# Designing a nanobody against OsmC

The target was osmotically inducible protein OsmC from Gammaproteobacteria.

Target sequence: MANKEFNLKLNASYKDDKNTIDALSILVKTDNGWEDLNLDIRSPGFLLFINGLFSCQHLYMRINSAECGVILESSEGELNITTNDNWEIQSAKINFTAKIKSGTLSESNLTYIIERMKHCPVSSNLPKHINLQNRVSFI

Starting nanobody, numbered sequentially along the chain: EVQLVESGGGLVQAGGSLRLFCAASGFTSDDYLYAWLRQAPGKRREWVALIRDDGKTYYADSVKDRFTISRDNAKNTVSLQMNSLKPEDTAIYFCARDEGDKGRLWGQGTQVTVSS

Structure prediction before any mutation:
Amino acid sequence: MANKEFNLKLNASYKDDKNTIDALSILVKTDNGWEDLNLDIRSPGFLLFINGLFSCQHLYMRINSAECGVILESSEGELNITTNDNWEIQSAKINFTAKIKSGTLSESNLTYIIERMKHCPVSSNLPKHINLQNRVSFI
Amino acid sequence: EVQLVESGGGLVQAGGSLRLFCAASGFTSDDYLYAWLRQAPGKRREWVALIRDDGKTYYADSVKDRFTISRDNAKNTVSLQMNSLKPEDTAIYFCARDEGDKGRLWGQGTQVTVSS
């Protein structure tokens, strides 16, 4: 079974027709519940790595939505990663729920956004045995 | 240094056809994801067609069944066959390629004008 769990949450609001971030909150799950994520060079490298993956996926989700004319009001995101005792990734999942402010989401637009997210620089440089499962739901 | 150069644009009558080409100069590979996007005057840039490194293709709803994206890796080119053209297809058409951490590489664009 999974031996270590890493969970991040993201809440974002957007402010223009390019889905530029207006407000952003990222939380990490600790023994004390959800706490603000504060990172710098002194932070654990694995935490920096998984936040980099989360950030890259969020960036590609929001900018490629705008390229489809899908303008967002806000989004919520979750990252869930499990490792074994040797820090080897067993499961990697990223899910976004994005609230549309304007524009029409079509099946083809959704496909475009998902395919573009698969080509984000961080996820495309993952070791091949790591299967990142990403999903975006629009409401 | 790699550049994308579009060609094949022009003036065409509604119902007609055009074929756009995008040539990548310099060293390149089969690994790149290519897209065509377009921008009409006063409108936001929108995607048109996407071709993956494995050859799978995807199209925006407005052009589905009329446009075909293809790639020729031997010639380092990507093309867009545009059939049954409509006046609303009038735009500057851009070829784009994902460059990883460099972002997206864009061509200069080629004008397509569809007269009614």

Every structure and every effect on binding described here came from computation, not experiment.

## The CDR2 edge and CDR3

Modeling suggested that, upon Y59R and G100L, the binder lost affinity for the target. Its Tyr59, in CDR2, had only grazed target Ser108, and Gly100, in CDR3, had brushed target Tyr60 and Pro121. The variant could not be placed reliably, so neither change could be blamed alone.

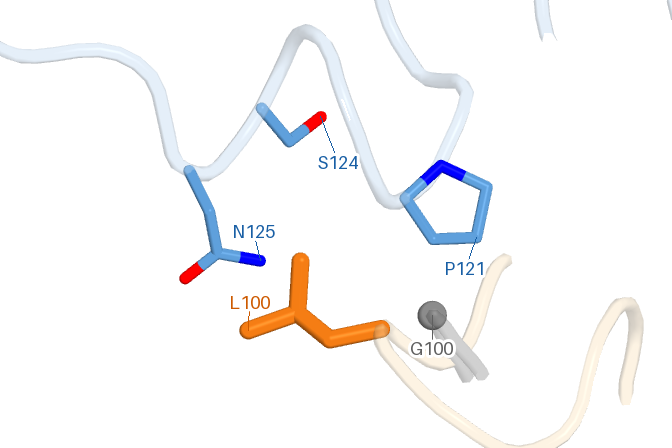
G100L near target Pro121, Ser124 and Asn125, with the old side chain gray, the new one orange and target residues blue. These views use one predicted model apiece and draw its polar contacts as dashes; the text goes by what most predictions agree on, which may be fewer bonds.

With Y59N and E99A, the predicted hold on the target tightened, and this became the working design. Binder Asn59 grazed target Ser108 just as tyrosine had, and neither glutamate nor alanine at CDR3 position 99 made a lasting contact. The contacts did not explain the gain.

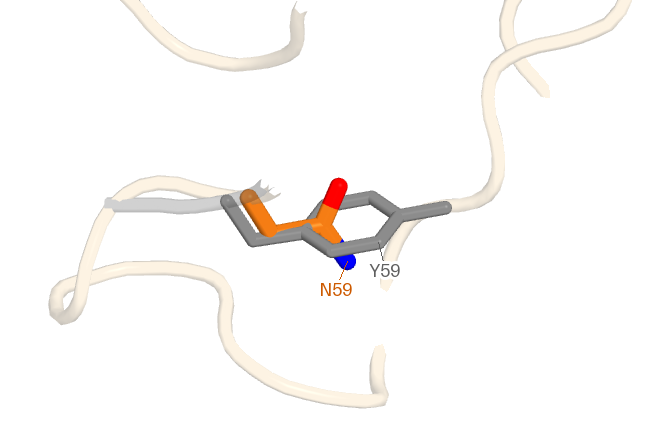
Y59N, with no target residue close enough to draw.

## CDR3 near target Glu67 and Arg116

Predicted binding under L50F and R104F was severely impaired. Binder Leu50, in CDR2, had rested against target Tyr112 and Glu115. Arg104, in CDR3, had formed a salt bridge with target Glu67 and a hydrogen bond with Tyr112, while lying against the like-charged Arg116. No reliable complex emerged. Phenylalanine may have been too bulky at 50, or unable to replace the polar bonds at 104.

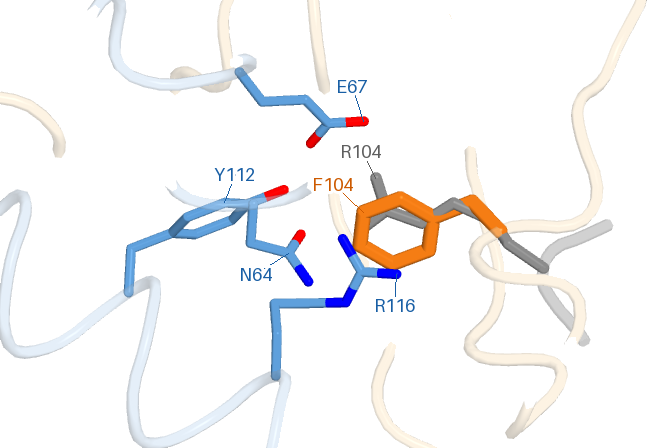
R104F, laid onto the earlier design's pose, with target Asn64, Glu67, Tyr112 and Arg116.

The computed affinity of the N59R and R104H variant came out far behind the working design. It gave up the arginine that had paired with target Glu67, and its binding position was uncertain. Arginine at binder position 59 had now appeared in two unplaceable variants, making it a suspect too.

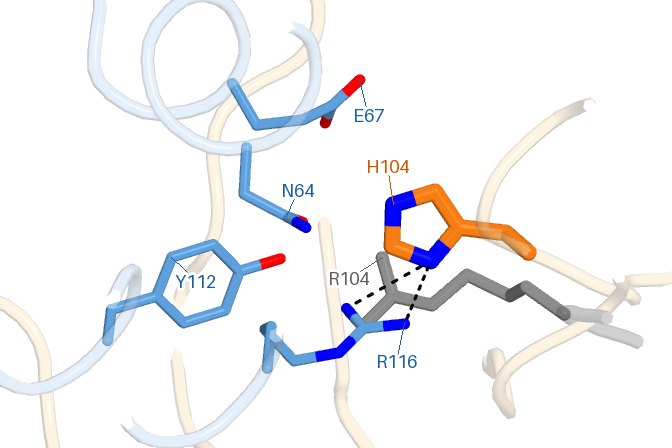
R104H with target Asn64, Glu67, Tyr112 and Arg116.

The K102P and G103I variant was dropped, with weaker predicted binding. In CDR3, Lys102 had made no lasting contact, and Gly103 had brushed target Tyr60 and Pro121. Afterwards, Pro102 just reached target Leu59, while the hydrophobic Ile103 found no steady partner.

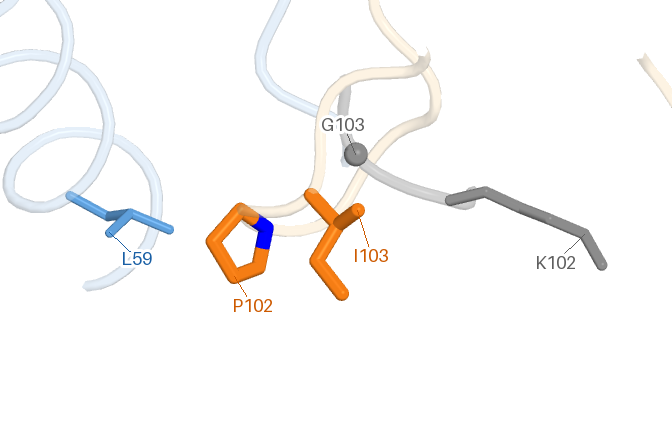
G103I and K102P near target Leu59, with the old binder laid onto the new pose.

Modeling suggested that, upon D98P and G103I, the binder lost much of its affinity. Proline removed the CDR3 aspartate that had formed a salt bridge with target Arg116, and isoleucine replaced a flexible glycine. Together they may have constrained the loop unfavorably, but there was no trustworthy structure to check.

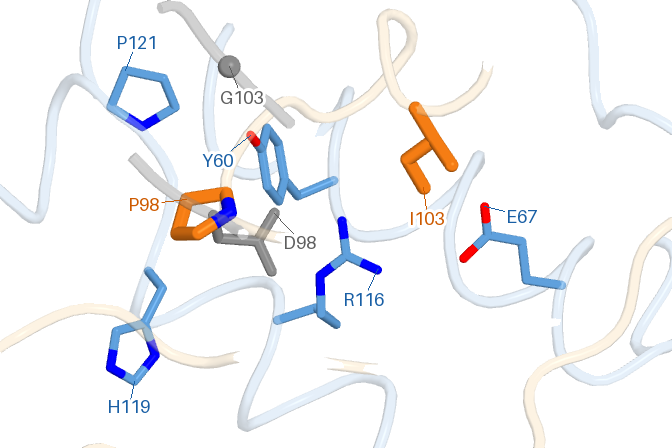
D98P and G103I with target Tyr60, Glu67, Arg116, His119 and Pro121.

## CDR2 beside target Thr111 and Glu115

With R52N and Y58L, the predicted hold was about unchanged, and the working design stayed as it was. Binder Asn52 hydrogen-bonded to target Glu115, replacing arginine's salt bridge and removing a positive charge near target Lys118. Leu58 kept tyrosine's contact with target Thr111 but not with Glu115. Binder Lys56 took up a salt bridge to Glu115 and Leu50 reached target Arg116, which may have compensated.

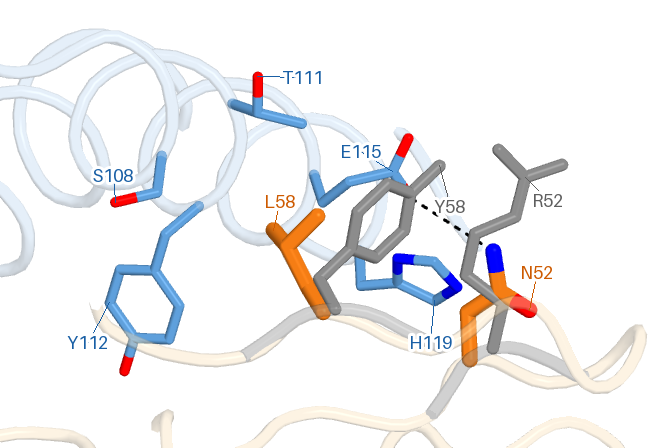
Y58L and R52N with target Ser108, Thr111, Tyr112, Glu115 and His119.

## CDR3 around target Tyr60 and Pro121

Predicted binding under D98P and R104H improved, and both changes entered the working design. Binder Pro98 traded the salt bridge with target Arg116 for packing against Tyr60. His104 lay against target Glu67 and Arg116 and hydrogen-bonded to both, while the backbone of binder Gly103 gained hydrogen bonds to target Tyr60 and Arg116.

Histidine, usually neutral, can donate and accept hydrogen bonds, so it plausibly suited these opposite charges. Removing Asp98 and Arg104 together also roughly preserved the loop's net charge. Each change had fared badly with a different partner.

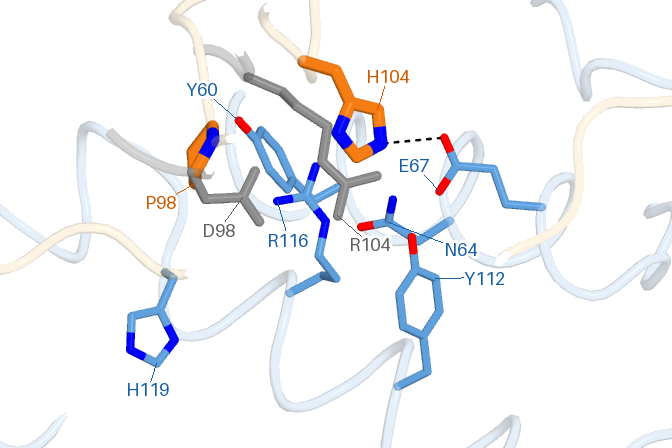
R104H and D98P with target Tyr60, Asn64, Glu67, Tyr112, Arg116 and His119.

The computed affinity of the D31E and G100I variant fell far behind. Binder Asp31, in CDR1, had only skimmed target His119, and Gly100 had lain lightly against target Leu59, Tyr60 and Pro121. As with leucine at 100, no dependable complex formed, hinting that the loop tolerated bulk poorly there.

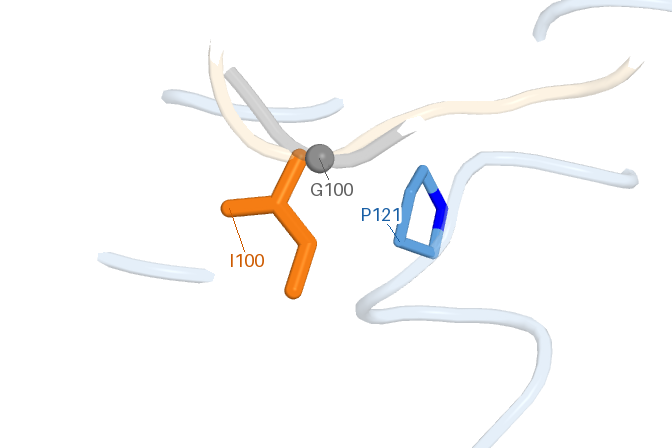
G100I beside target Pro121.

The N59S and G100N variant was set aside, with weaker predicted binding. Binder Ser59 still grazed target Ser108, and Asn100 pressed against target Pro121. Binder His104 gained a hydrogen bond to target Asn64 but stopped packing against Arg116, which binder Leu33 now touched. The new contacts evidently did not pay for the changes, perhaps because the loop needed glycine's flexibility.

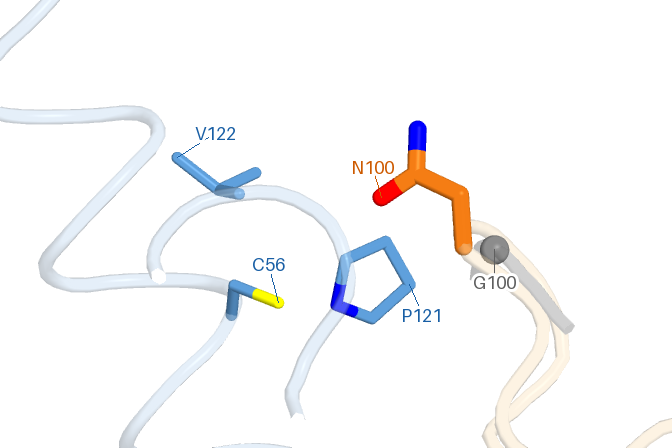
G100N with target Cys56, Pro121 and Val122.

Modeling suggested that, upon K102P and G103I, the binder gained greatly in affinity, and this became the working design. Binder Ile103 nestled against target Leu59, Tyr60 and Ile63, a hydrophobic helical patch well suited to isoleucine, and kept the backbone hydrogen bonds to Tyr60 and Arg116. Pro102 lost lysine's faint touch on target Ile63, but may have stiffened the loop. Binder Pro98 left target Tyr60, and His104 no longer packed against Arg116.

The same pair had lowered predicted affinity earlier. The only sequence difference was Pro98 and His104, which presumably positioned the loop so that isoleucine could reach the patch.

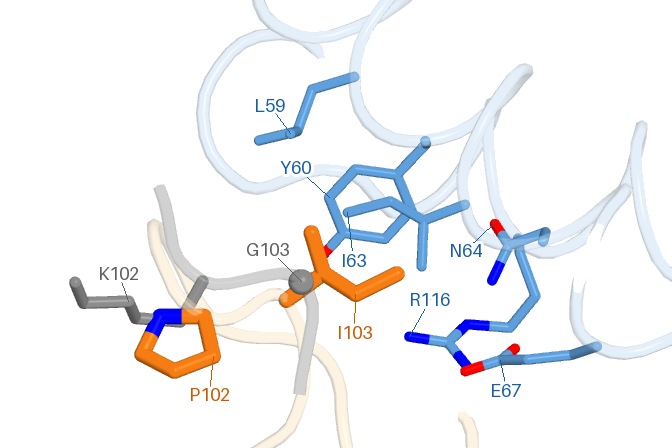
G103I and K102P with target Leu59, Tyr60, Ile63, Asn64, Glu67 and Arg116.

## The faces of the target helices

With Y58F and I103A, the predicted hold loosened. Binder Phe58 kept the contact with target Thr111 and added Glu115, although Leu33 and Arg52 stopped packing against that glutamate. Ala103 still touched target Leu59, Tyr60 and Ile63, but lost the backbone hydrogen bond to Arg116. Its methyl group probably covered the patch less fully.

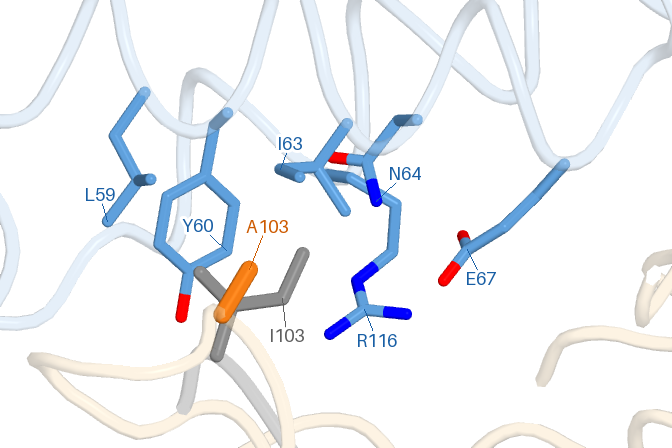
I103A with target Leu59, Tyr60, Ile63, Asn64, Glu67 and Arg116.

Predicted binding under Y58P and G100A was sharply impaired. Binder Pro58 lost tyrosine's contact with target Thr111, and Ala100 merely brushed target Tyr60. The framework residue Trp47 also lost its backbone hydrogen bond to target Glu67 and its contact with Cys68. Proline may have distorted the CDR2 strand, though replacing Gly100 could also have contributed.

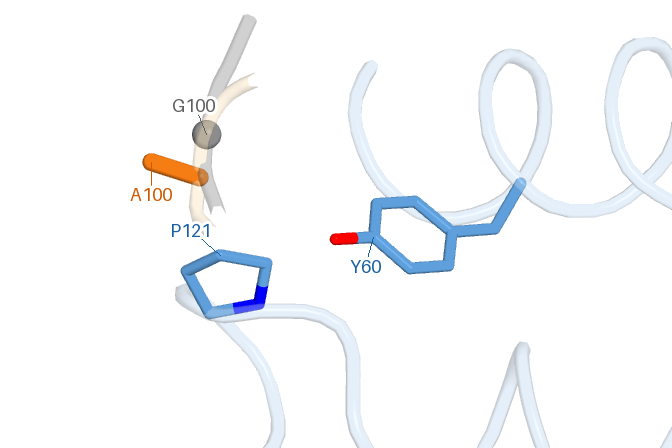
G100A with target Tyr60 and Pro121.

The computed affinity of the L33P and Y58T variant came out far behind. Binder Leu33, in CDR1, had lain against target Glu115 and His119, whereas proline only skimmed Arg116. Thr58 lost touch with target Thr111, and binder Ile103 lost its backbone bond to target Arg116. Both replacements were probably too short to maintain the packing.

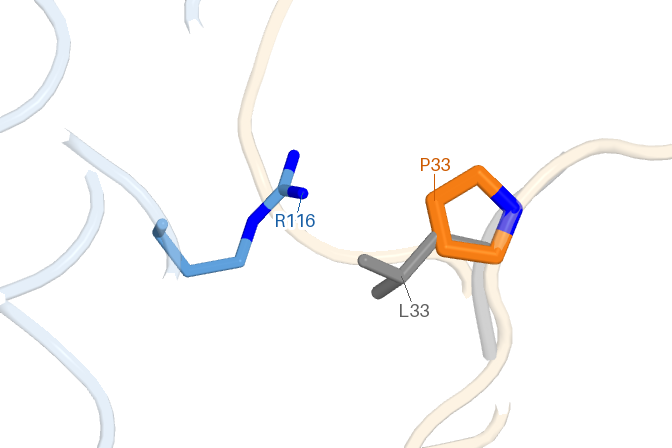
L33P near target Arg116, with the old binder laid onto the new pose.

The A35V and I103Q variant was dropped, with far weaker predicted binding. At the end of CDR1, Val35 met target Tyr112 more firmly than alanine had. Gln103, however, lost both the hydrophobic contacts and the backbone hydrogen bonds of isoleucine. A polar amide probably suited that patch poorly, although crowding by valine was not excluded.

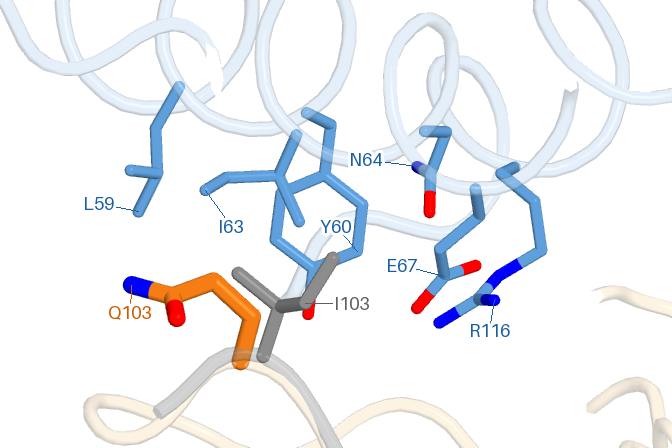
I103Q with target Leu59, Tyr60, Ile63, Asn64, Glu67 and Arg116.

## The whole interface

The best design carried Y59N, D98P, E99A, K102P, G103I and R104H. Its interface was modeled with confidence, and its predicted binding was far better than that of the start.

Final sequence: EVQLVESGGGLVQAGGSLRLFCAASGFTSDDYLYAWLRQAPGKRREWVALIRDDGKTYNADSVKDRFTISRDNAKNTVSLQMNSLKPEDTAIYFCARPAGDPIHLWGQGTQVTVSS

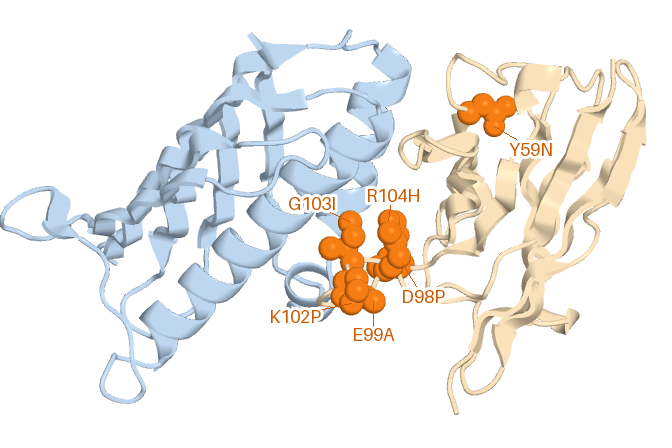
The final complex, with the target pale blue, the binder pale orange and side chains that differ from the start as orange spheres.

The predictions favored a CDR3 whose residues worked together. Position 103 called for a sizeable hydrophobic side chain against target Leu59, Tyr60 and Ile63, with its backbone bonded to Tyr60 and Arg116. That arrangement came with prolines at 98 and 102 and a histidine at 104 bridging target Glu67 and Arg116.

Outside CDR3, the favored design kept binder Leu33 and Leu50 against the target helix bearing Tyr112, Glu115 and His119, a salt bridge from Arg52 to Glu115, and a large side chain at 58 over Thr111. In the framework, Trp47 lay against target Cys68, Ser108 and Tyr112, and Asp61 hydrogen-bonded to target Ser106 and Ser108. These framework residues were never varied.

The predictions argued against replacing binder Gly100, and against arginine at 59, short side chains at 33 or 58, and small or polar ones at 103 once the loop was seated. Because changes always came in pairs, each of these warnings remained an inference.